Substitutions in a nanobody against a Clostridiaceae cation-binding protein

Target, the cation-binding protein or one domain of it: MSNIDNLVRQHVEIKNNINTLKNIISNKNLEDNSFEIAKLINTLAGKLKVHLSSEDKHLYPRLLQDDNDKIRKTAEVYNDEMKDVYSTFTDFKMKYNTKNKINDNIISFREDTRKILNILENRIKKEDLNLFPLLK

Starting nanobody: QVQLVESGGGLVQAGGSLRLSCAASGSIPNVLREGWYRQAPGKQRELVAAIILGDILGYADSVKGRFTLSRDNAKNTVYLQMNSLKPEDTAVYYCNVIGEDVYWGQGTQVTVSS

Here is the predicted structure of the unmutated complex.
């Protein structure tokens, strides 16, 4: 009950972080803002890790044990997908984990960041629409 | 709907080679990761090899040095070259693309006999 409210709150916080990053990536000089961008990326990584832990503790034990076979299989798919997306986000962070890596690769950094943010946002939306309602 | 079409599986003796292909029927926007998973009987599906963000190559430890992932952008096709095959590589191999949606192929059987 309150656990679903926490999951929804975490989604709001993650979406707000994504929107802030999208605005900076689209509208500002990346070399001049690389420190702020790196801090926001690290904050997003921490929020995602907390969110995955919350799902592992409060969402998936209930759905993976549901009597309905379709609900169990859907939960397995969403669990695996989110962990794959998070793992890829970690690879993204390692690709751009220094100021020099960002500055030497500005065009690819901007595009890769846009891609990862769009995918995270869409994944969060799919959880809100298709996964969280299964708890009710 | 975009479909992933796999080919190249089959039966091969240990030490042999196979090349798997995965062609997408259309464009998939915002691709994050594309590559290959495999599932042996009674086991969980596992990642074999992936292209991440278009240029990061990831391989499972069990296939490093033996399998090579590549992409032909003009044909929208991902290839998995599998060399020095072992009986433990026997599995159904699935093509996978993670973008705005997640796409899976139907799977292709690879069987490596001793």
């Amino acid at each position: 009950m309150s656990n679903i409210d926490n999951l929804v709150r975490q989604h709001v916080e993650i979406k707000n972080n994504i929107n802030t990053l999208k605005n900076i990536i689209s509208n500002k000089n990346l070399e001049d803002n690389s420190f702020e961008i790196a801090k926001l990326i690290n904050t997003l990584a921490g929020k995602l890790k907390v969110h995955l832990s919350s799902e592992d503790k409060h969402l998936y034990p209930r759905l993976l044990q549901d009597d309905n076979d379709k609900i169990r299989k859907t939960a397995e798919v969403y669990n695996d997908e989110m962990k794959d997306v998070y793992s890829t986000f970690t690879d993204f962070k390692m690709k751009y984990n220094t100021k020099n890596k960002i500055n030497d690769n500005i065009i690819s950094f901007r595009e890769d960041t846009r891609k990862i943010l769009n995918i995270l946002e869409n994944r969060i939306k799919k959880e809100d629409l298709n996964l969280f309602p299964l708890l009710k | 709907q975009v479909q992933l079409v796999e080919s190249g599986g089959g039966l091969v003796q240990a030490g042999g080679s196979l090349r798997l292909s995965c062609a997408a029927s259309g464009s998939i926007p915002n691709v994050l990761r594309e590559g290959w998973y495999r599932q042996a009987p009674g086991k969980q599906r596992e990642l074999v090899a992936a292209i991440i963000l278009g240029d990061i190559l990831g391989y499972a430890d069990s296939v490093k040095g033996r399998f090579t992932l590549s992409r032909d952008n003009a044909k929208n096709t991902v290839y998995l070259q599998m060399n020095s095959l072992k009986p433990e590589d026997t599995a159904v191999y699935y093509c996978n693309v993670i973008g705005e949606d997640v796409y899976w192929g139907q799977g292709t059987q690879v069987t490596v006999s001793s």

The site lay on target helices, where Val85, Thr88, Phe92, Ile116 and Ile119 offered a largely nonpolar surface among charged residues. The binder covered it with Leu32 in CDR1 and Ile52 and Leu53 in CDR2, while its Arg33, Asp55 and Asp101 formed salt bridges with target Asp84, Lys95 and Lys126, respectively. Numbering is sequential along each chain and follows no antibody scheme. All structures and binding outcomes were predicted, and none was tested experimentally. Each candidate was compared with its parent sequence, the best design at that point.

Predicted affinity after putting serine in place of Asp55, histidine in place of Glu100 and asparagine in place of Asp101 was reduced. No reliable pose emerged, but the loss of acidic partners for target Lys95 and Lys126 may have contributed.

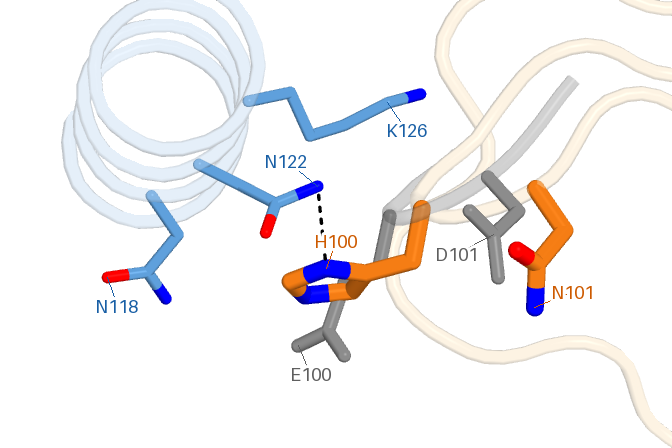
Histidine at binder position 100 and asparagine at 101 with target Asn122 and Lys126, old side chains in gray, new in orange and target residues in blue. Each close-up shows one of several predicted models, with close polar atoms joined by dashes; some don't hold up in repeat predictions, and the text doesn't count them.

The candidate with glutamine in place of Ile52, valine in place of Leu53 and serine in place of Ile98 was predicted to bind far less strongly. It could not be placed with confidence. The two CDR2 residues had rested against target Thr88, Asp91, Phe92 and Asp112, which more polar or shorter replacements perhaps covered poorly.

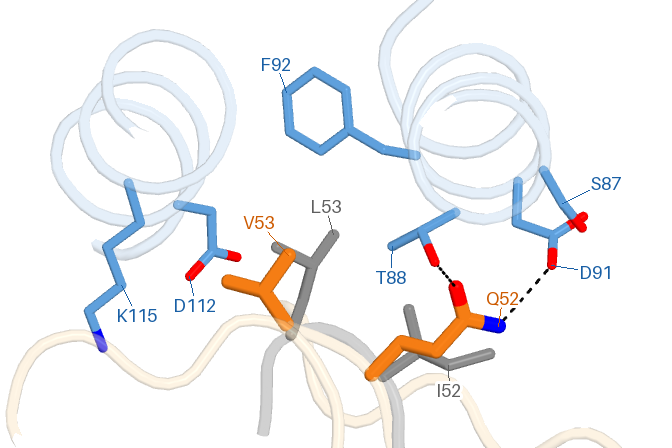
Glutamine at binder position 52 and valine at 53 with target Thr88, Asp91 and Phe92.

The binder next received proline in place of Arg33, leucine in place of Ile52 and glutamate in place of Asp101, and its computed affinity fell sharply. The pose was uncertain, although proline could not have reproduced the arginine's salt bridge to target Asp84.

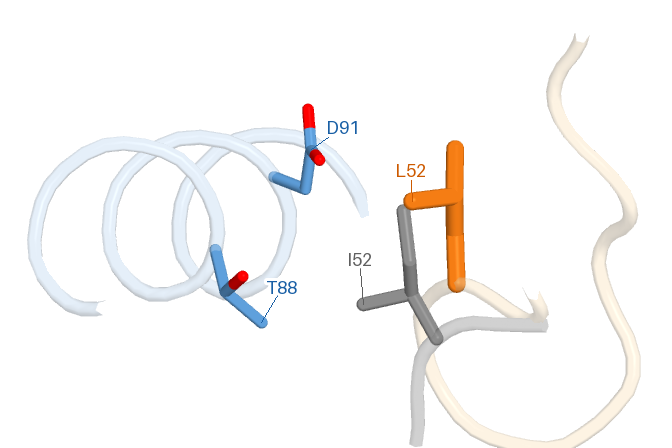
Leucine at binder position 52, overlaid on the parent pose, with target Thr88 and Asp91.

Given tyrosine in place of Leu32, leucine in place of Arg33 and glutamine in place of Leu53, the binder was expected to bind much more weakly. Again there was no dependable pose. The charge facing target Asp84 was gone, and tyrosine may have been too bulky beside target Ile116 and Ile119.

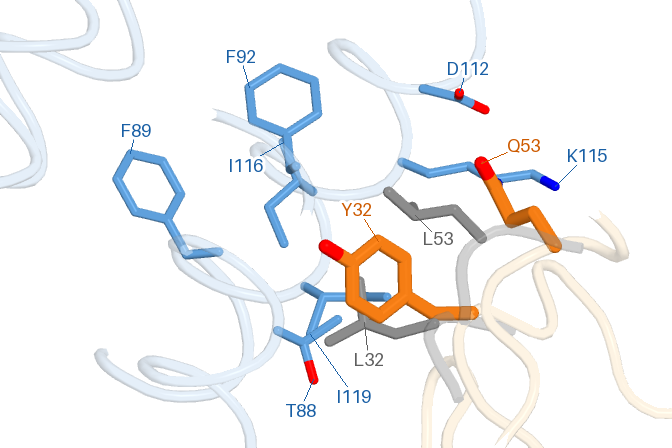
Tyrosine at binder position 32 and glutamine at 53, overlaid on the parent pose, with target Phe92, Ile116 and Ile119.

In silico, valine in place of Gly54 and threonine in place of Ile56 raised affinity greatly. Where glycine had made no stable contact, valine lay against target Ser108, Glu111 and Asp112, with a backbone hydrogen bond to the last. Position 56 still only grazed target Lys95. In CDR1, Asn30 and Val31 gained hydrogen bonds to target Arg114 and Lys115, although framework Tyr37 lost its bond to target Asp84. The added packing plausibly helped, but the substitutions were not tested separately. Both entered the parent sequence.

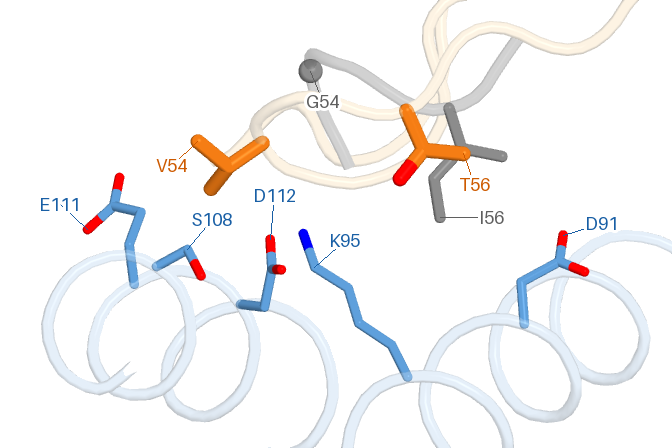
Valine at binder position 54 and threonine at 56 with target Lys95, Ser108, Glu111 and Asp112.

With aspartate in place of Asn30 and valine in place of Leu32, the modelled hold on the target tightened. The hydrogen bond to target Arg114 became a salt bridge, while the smaller valine preserved contact with target Thr88, Lys115, Ile116 and Ile119. Better charge pairing was a likely contributor, and both substitutions were kept.

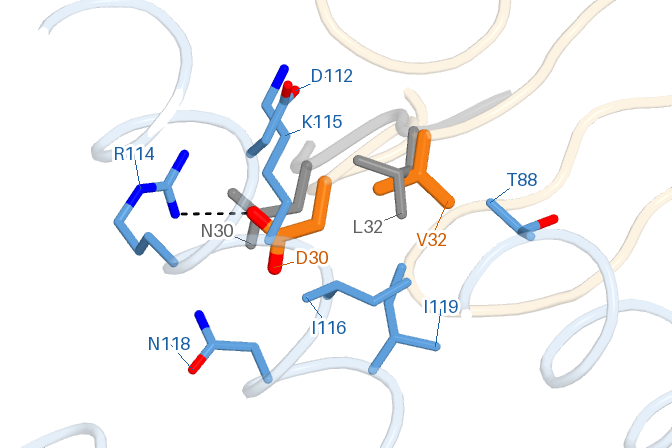
Aspartate at binder position 30 and valine at 32 with target Arg114, Lys115 and Ile116.

Predicted affinity after putting histidine in place of Gly58 and isoleucine in place of Val102 was about unchanged. Histidine, like glycine, found no lasting partner, and isoleucine met target Glu81 as valine had. The parent sequence stood.

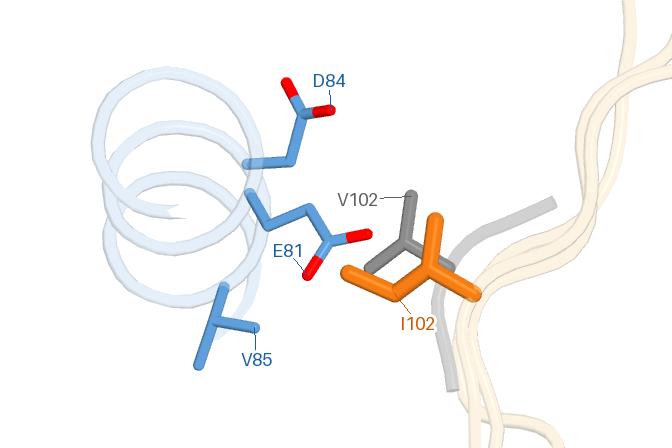
Isoleucine at binder position 102 with target Glu81, Asp84 and Val85.

The candidate with threonine in place of Asp30 and tyrosine in place of Leu53 was computed to bind far less strongly. Tyrosine added contact with target Ile116 and a hydrogen bond to the backbone of target Thr88, but threonine gave up the salt bridge to target Arg114. Either that loss or the cost of accommodating the ring could have outweighed the gains.

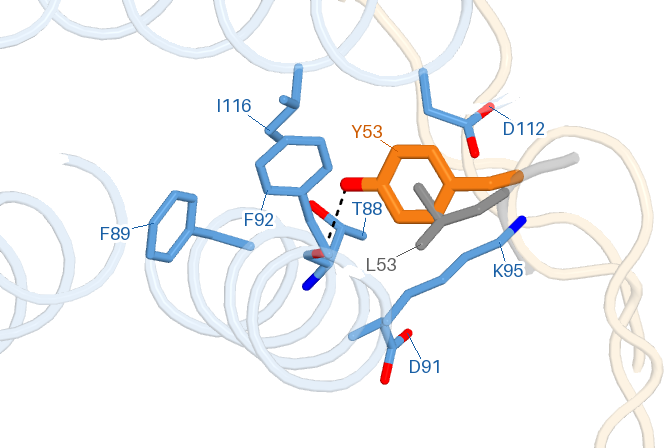
Tyrosine at binder position 53 with target Thr88, Phe92 and Ile116.

The binder then received threonine in place of Ile52, histidine in place of Gly58 and aspartate in place of Glu100, and its predicted affinity rose. Isoleucine had simply leaned on target Asp91, whereas Thr52 and His58 both hydrogen-bonded to it. Asp100 retained the backbone hydrogen bond to target Asn122. Elsewhere, binder Arg33 gained a bond to target Thr88 and binder Tyr37 regained its bond to target Asp84, although binder Leu53 left target Phe92. His58 had found no partner in the earlier candidate, so its role may have depended on the smaller, polar residue at 52. All three substitutions were carried forward.

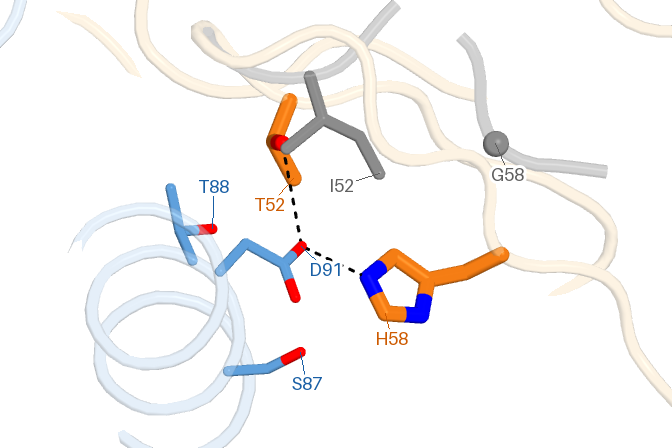
Threonine at binder position 52 and histidine at 58 with target Ser87, Thr88 and Asp91.

Given leucine in place of Val32 and isoleucine in place of Asp100, the binder was expected to bind much more weakly. Leucine touched target Val85 instead of Lys115, and isoleucine exchanged the backbone bond to target Asn122 for packing. Binder Arg33 and Thr52 also lost hydrogen bonds, suggesting that the added nonpolar bulk disturbed the wider fit.

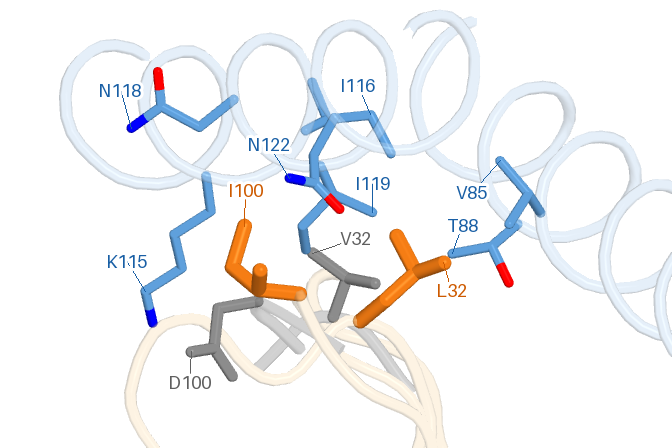
Leucine at binder position 32 and isoleucine at 100 with target Val85, Ile119 and Asn122.

In silico, glycine in place of both Arg33 and Val54 lowered affinity greatly. No trustworthy pose remained. Arginine had engaged target Asp84, Ser87 and Thr88, and valine had by now settled against target Asp91, Phe92 and Lys95, so two loops probably lost support at once.

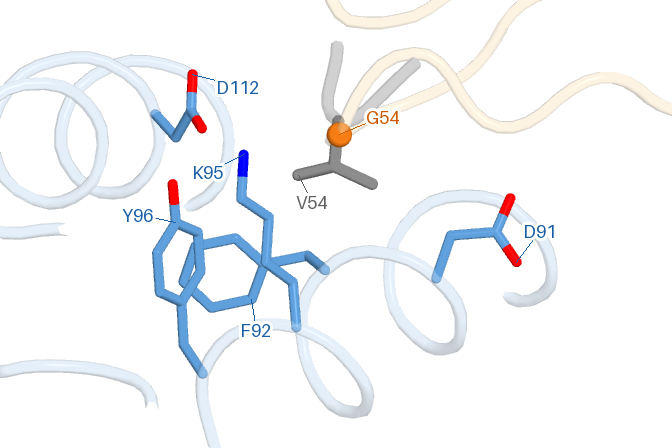
Glycine at binder position 54, overlaid on the parent pose, with target Asp91, Phe92 and Lys95.

With glycine in place of Val54, isoleucine in place of Thr56 and isoleucine in place of Val102, the modelled hold loosened. Ile56 reached target Lys95 and Ile102 stayed against target Glu81, but position 54 lost its contacts and binder Arg33 lost its salt bridge to target Asp84. The new packing apparently did not compensate.

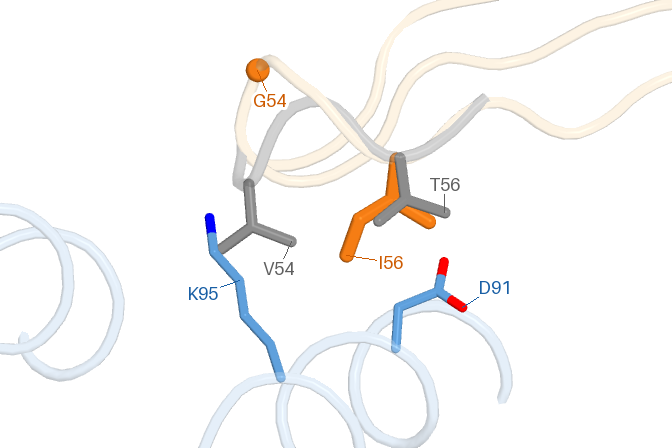
Glycine at binder position 54 and isoleucine at 56 with target Asp91 and Lys95, the parent overlaid on the new pose.

Predicted affinity after putting tyrosine in place of Asp30, histidine in place of Ile98 and tryptophan in place of Asp101 was greatly reduced. Histidine added a hydrogen bond to target Asp84, but the salt bridges to target Arg114 and Lys126 disappeared, and tryptophan made no consistent contact. Aromatic rings seemed poor replacements for these charges.

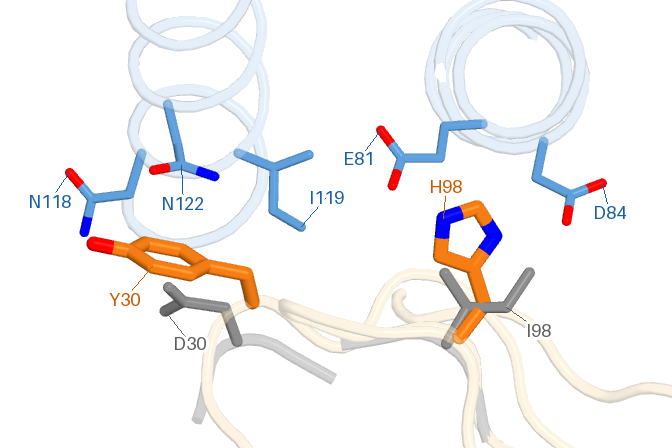
Tyrosine at binder position 30 and histidine at 98 with target Asp84, Asn118 and Ile119, the parent overlaid on the new pose.

The candidate with histidine in place of Gly99 and glutamate in place of Asp101, both in CDR3, was computed to bind far less strongly. Local contacts did not explain this, since position 99 still brushed target Ile119 and the salt bridge to target Lys126 survived. Contacts lost by binder Asp30, Val32 and Ile98 hinted at an indirect effect.

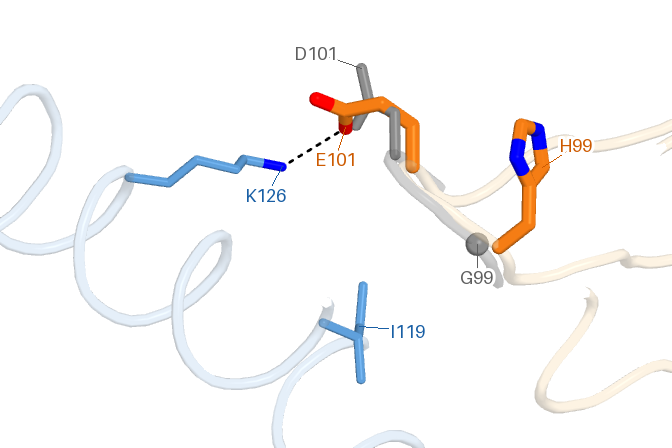
Histidine at binder position 99 and glutamate at 101 with target Ile119 and Lys126.

The binder next received phenylalanine in place of Val54 and tyrosine in place of Asp100, and its predicted affinity fell steeply. Phenylalanine reached target Thr88, Asp112 and Ile116, and tyrosine lay against target Asn122 and Lys126. However, the pose shifted, perhaps to make room for the rings, and binder Asp30 lost its links to target Arg114 and Asn118.

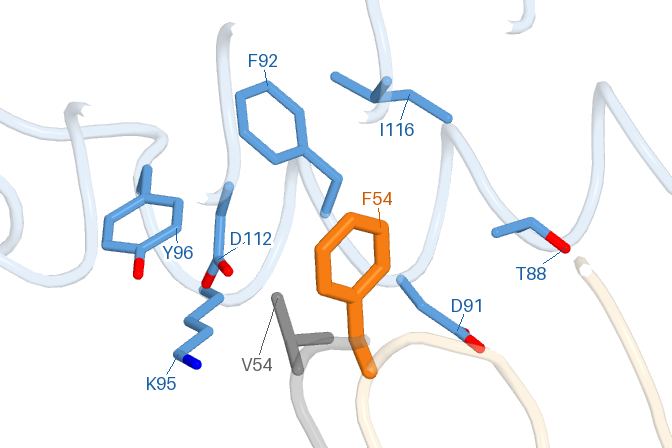
Phenylalanine at binder position 54 with target Thr88, Phe92, Asp112 and Ile116.

Given proline in place of Val32, glycine in place of Val54 and histidine in place of Asn96, the binder was expected to bind much more weakly. Of the target residues that Val32 had touched, proline kept only Ile119, and glycine scarcely reached the target. Closer contact between histidine and target Asp84 apparently could not replace the packing of the two valines.

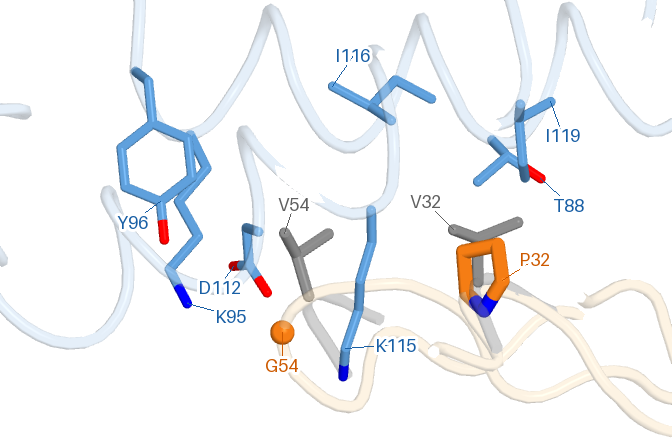
Proline at binder position 32 and glycine at 54 with target Lys95, Asp112 and Ile119.

The best design, predicted to bind far more strongly than the start, therefore carried Asp30, Val32, Thr52, Val54, Thr56, His58 and Asp100.

Final nanobody: QVQLVESGGGLVQAGGSLRLSCAASGSIPDVVREGWYRQAPGKQRELVAAITLVDTLHYADSVKGRFTLSRDNAKNTVYLQMNSLKPEDTAVYYCNVIGDDVYWGQGTQVTVSS

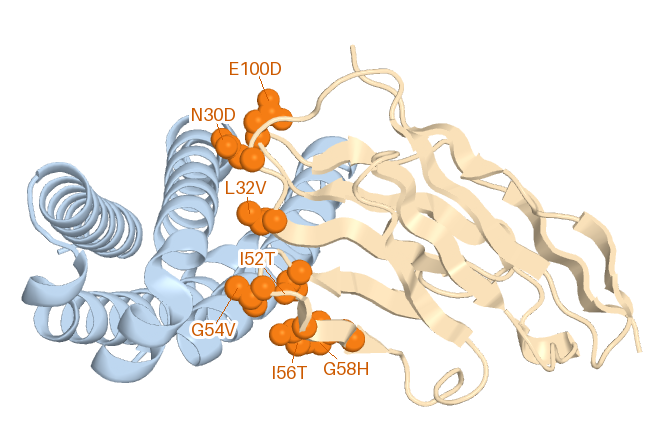
The final complex, with the target pale blue, the binder pale orange and side chains that differ from the start as orange spheres.

The predictions favored compact nonpolar side chains on the helices: binder Val32 against target Thr88, Lys115, Ile116 and Ile119, binder Leu53 against target Asp112, Lys115 and Ile116, and binder Val54 against target Asp91, Phe92 and Lys95. Around these they favored complementary charges, with binder Asp30, Arg33 and Asp101 facing target Arg114, Asp84 and Lys126, respectively. Hydrogen bonds completed the fit, from binder Thr52 and His58 to target Asp91 and through the backbone between binder Asp100 and target Asn122. Because substitutions came in groups, individual contributions remained inferences. The changes to avoid, on these predictions, were removing those three charges, returning position 54 to glycine, and putting aromatic rings at 32, 53 or 54, even where the rings made new contacts.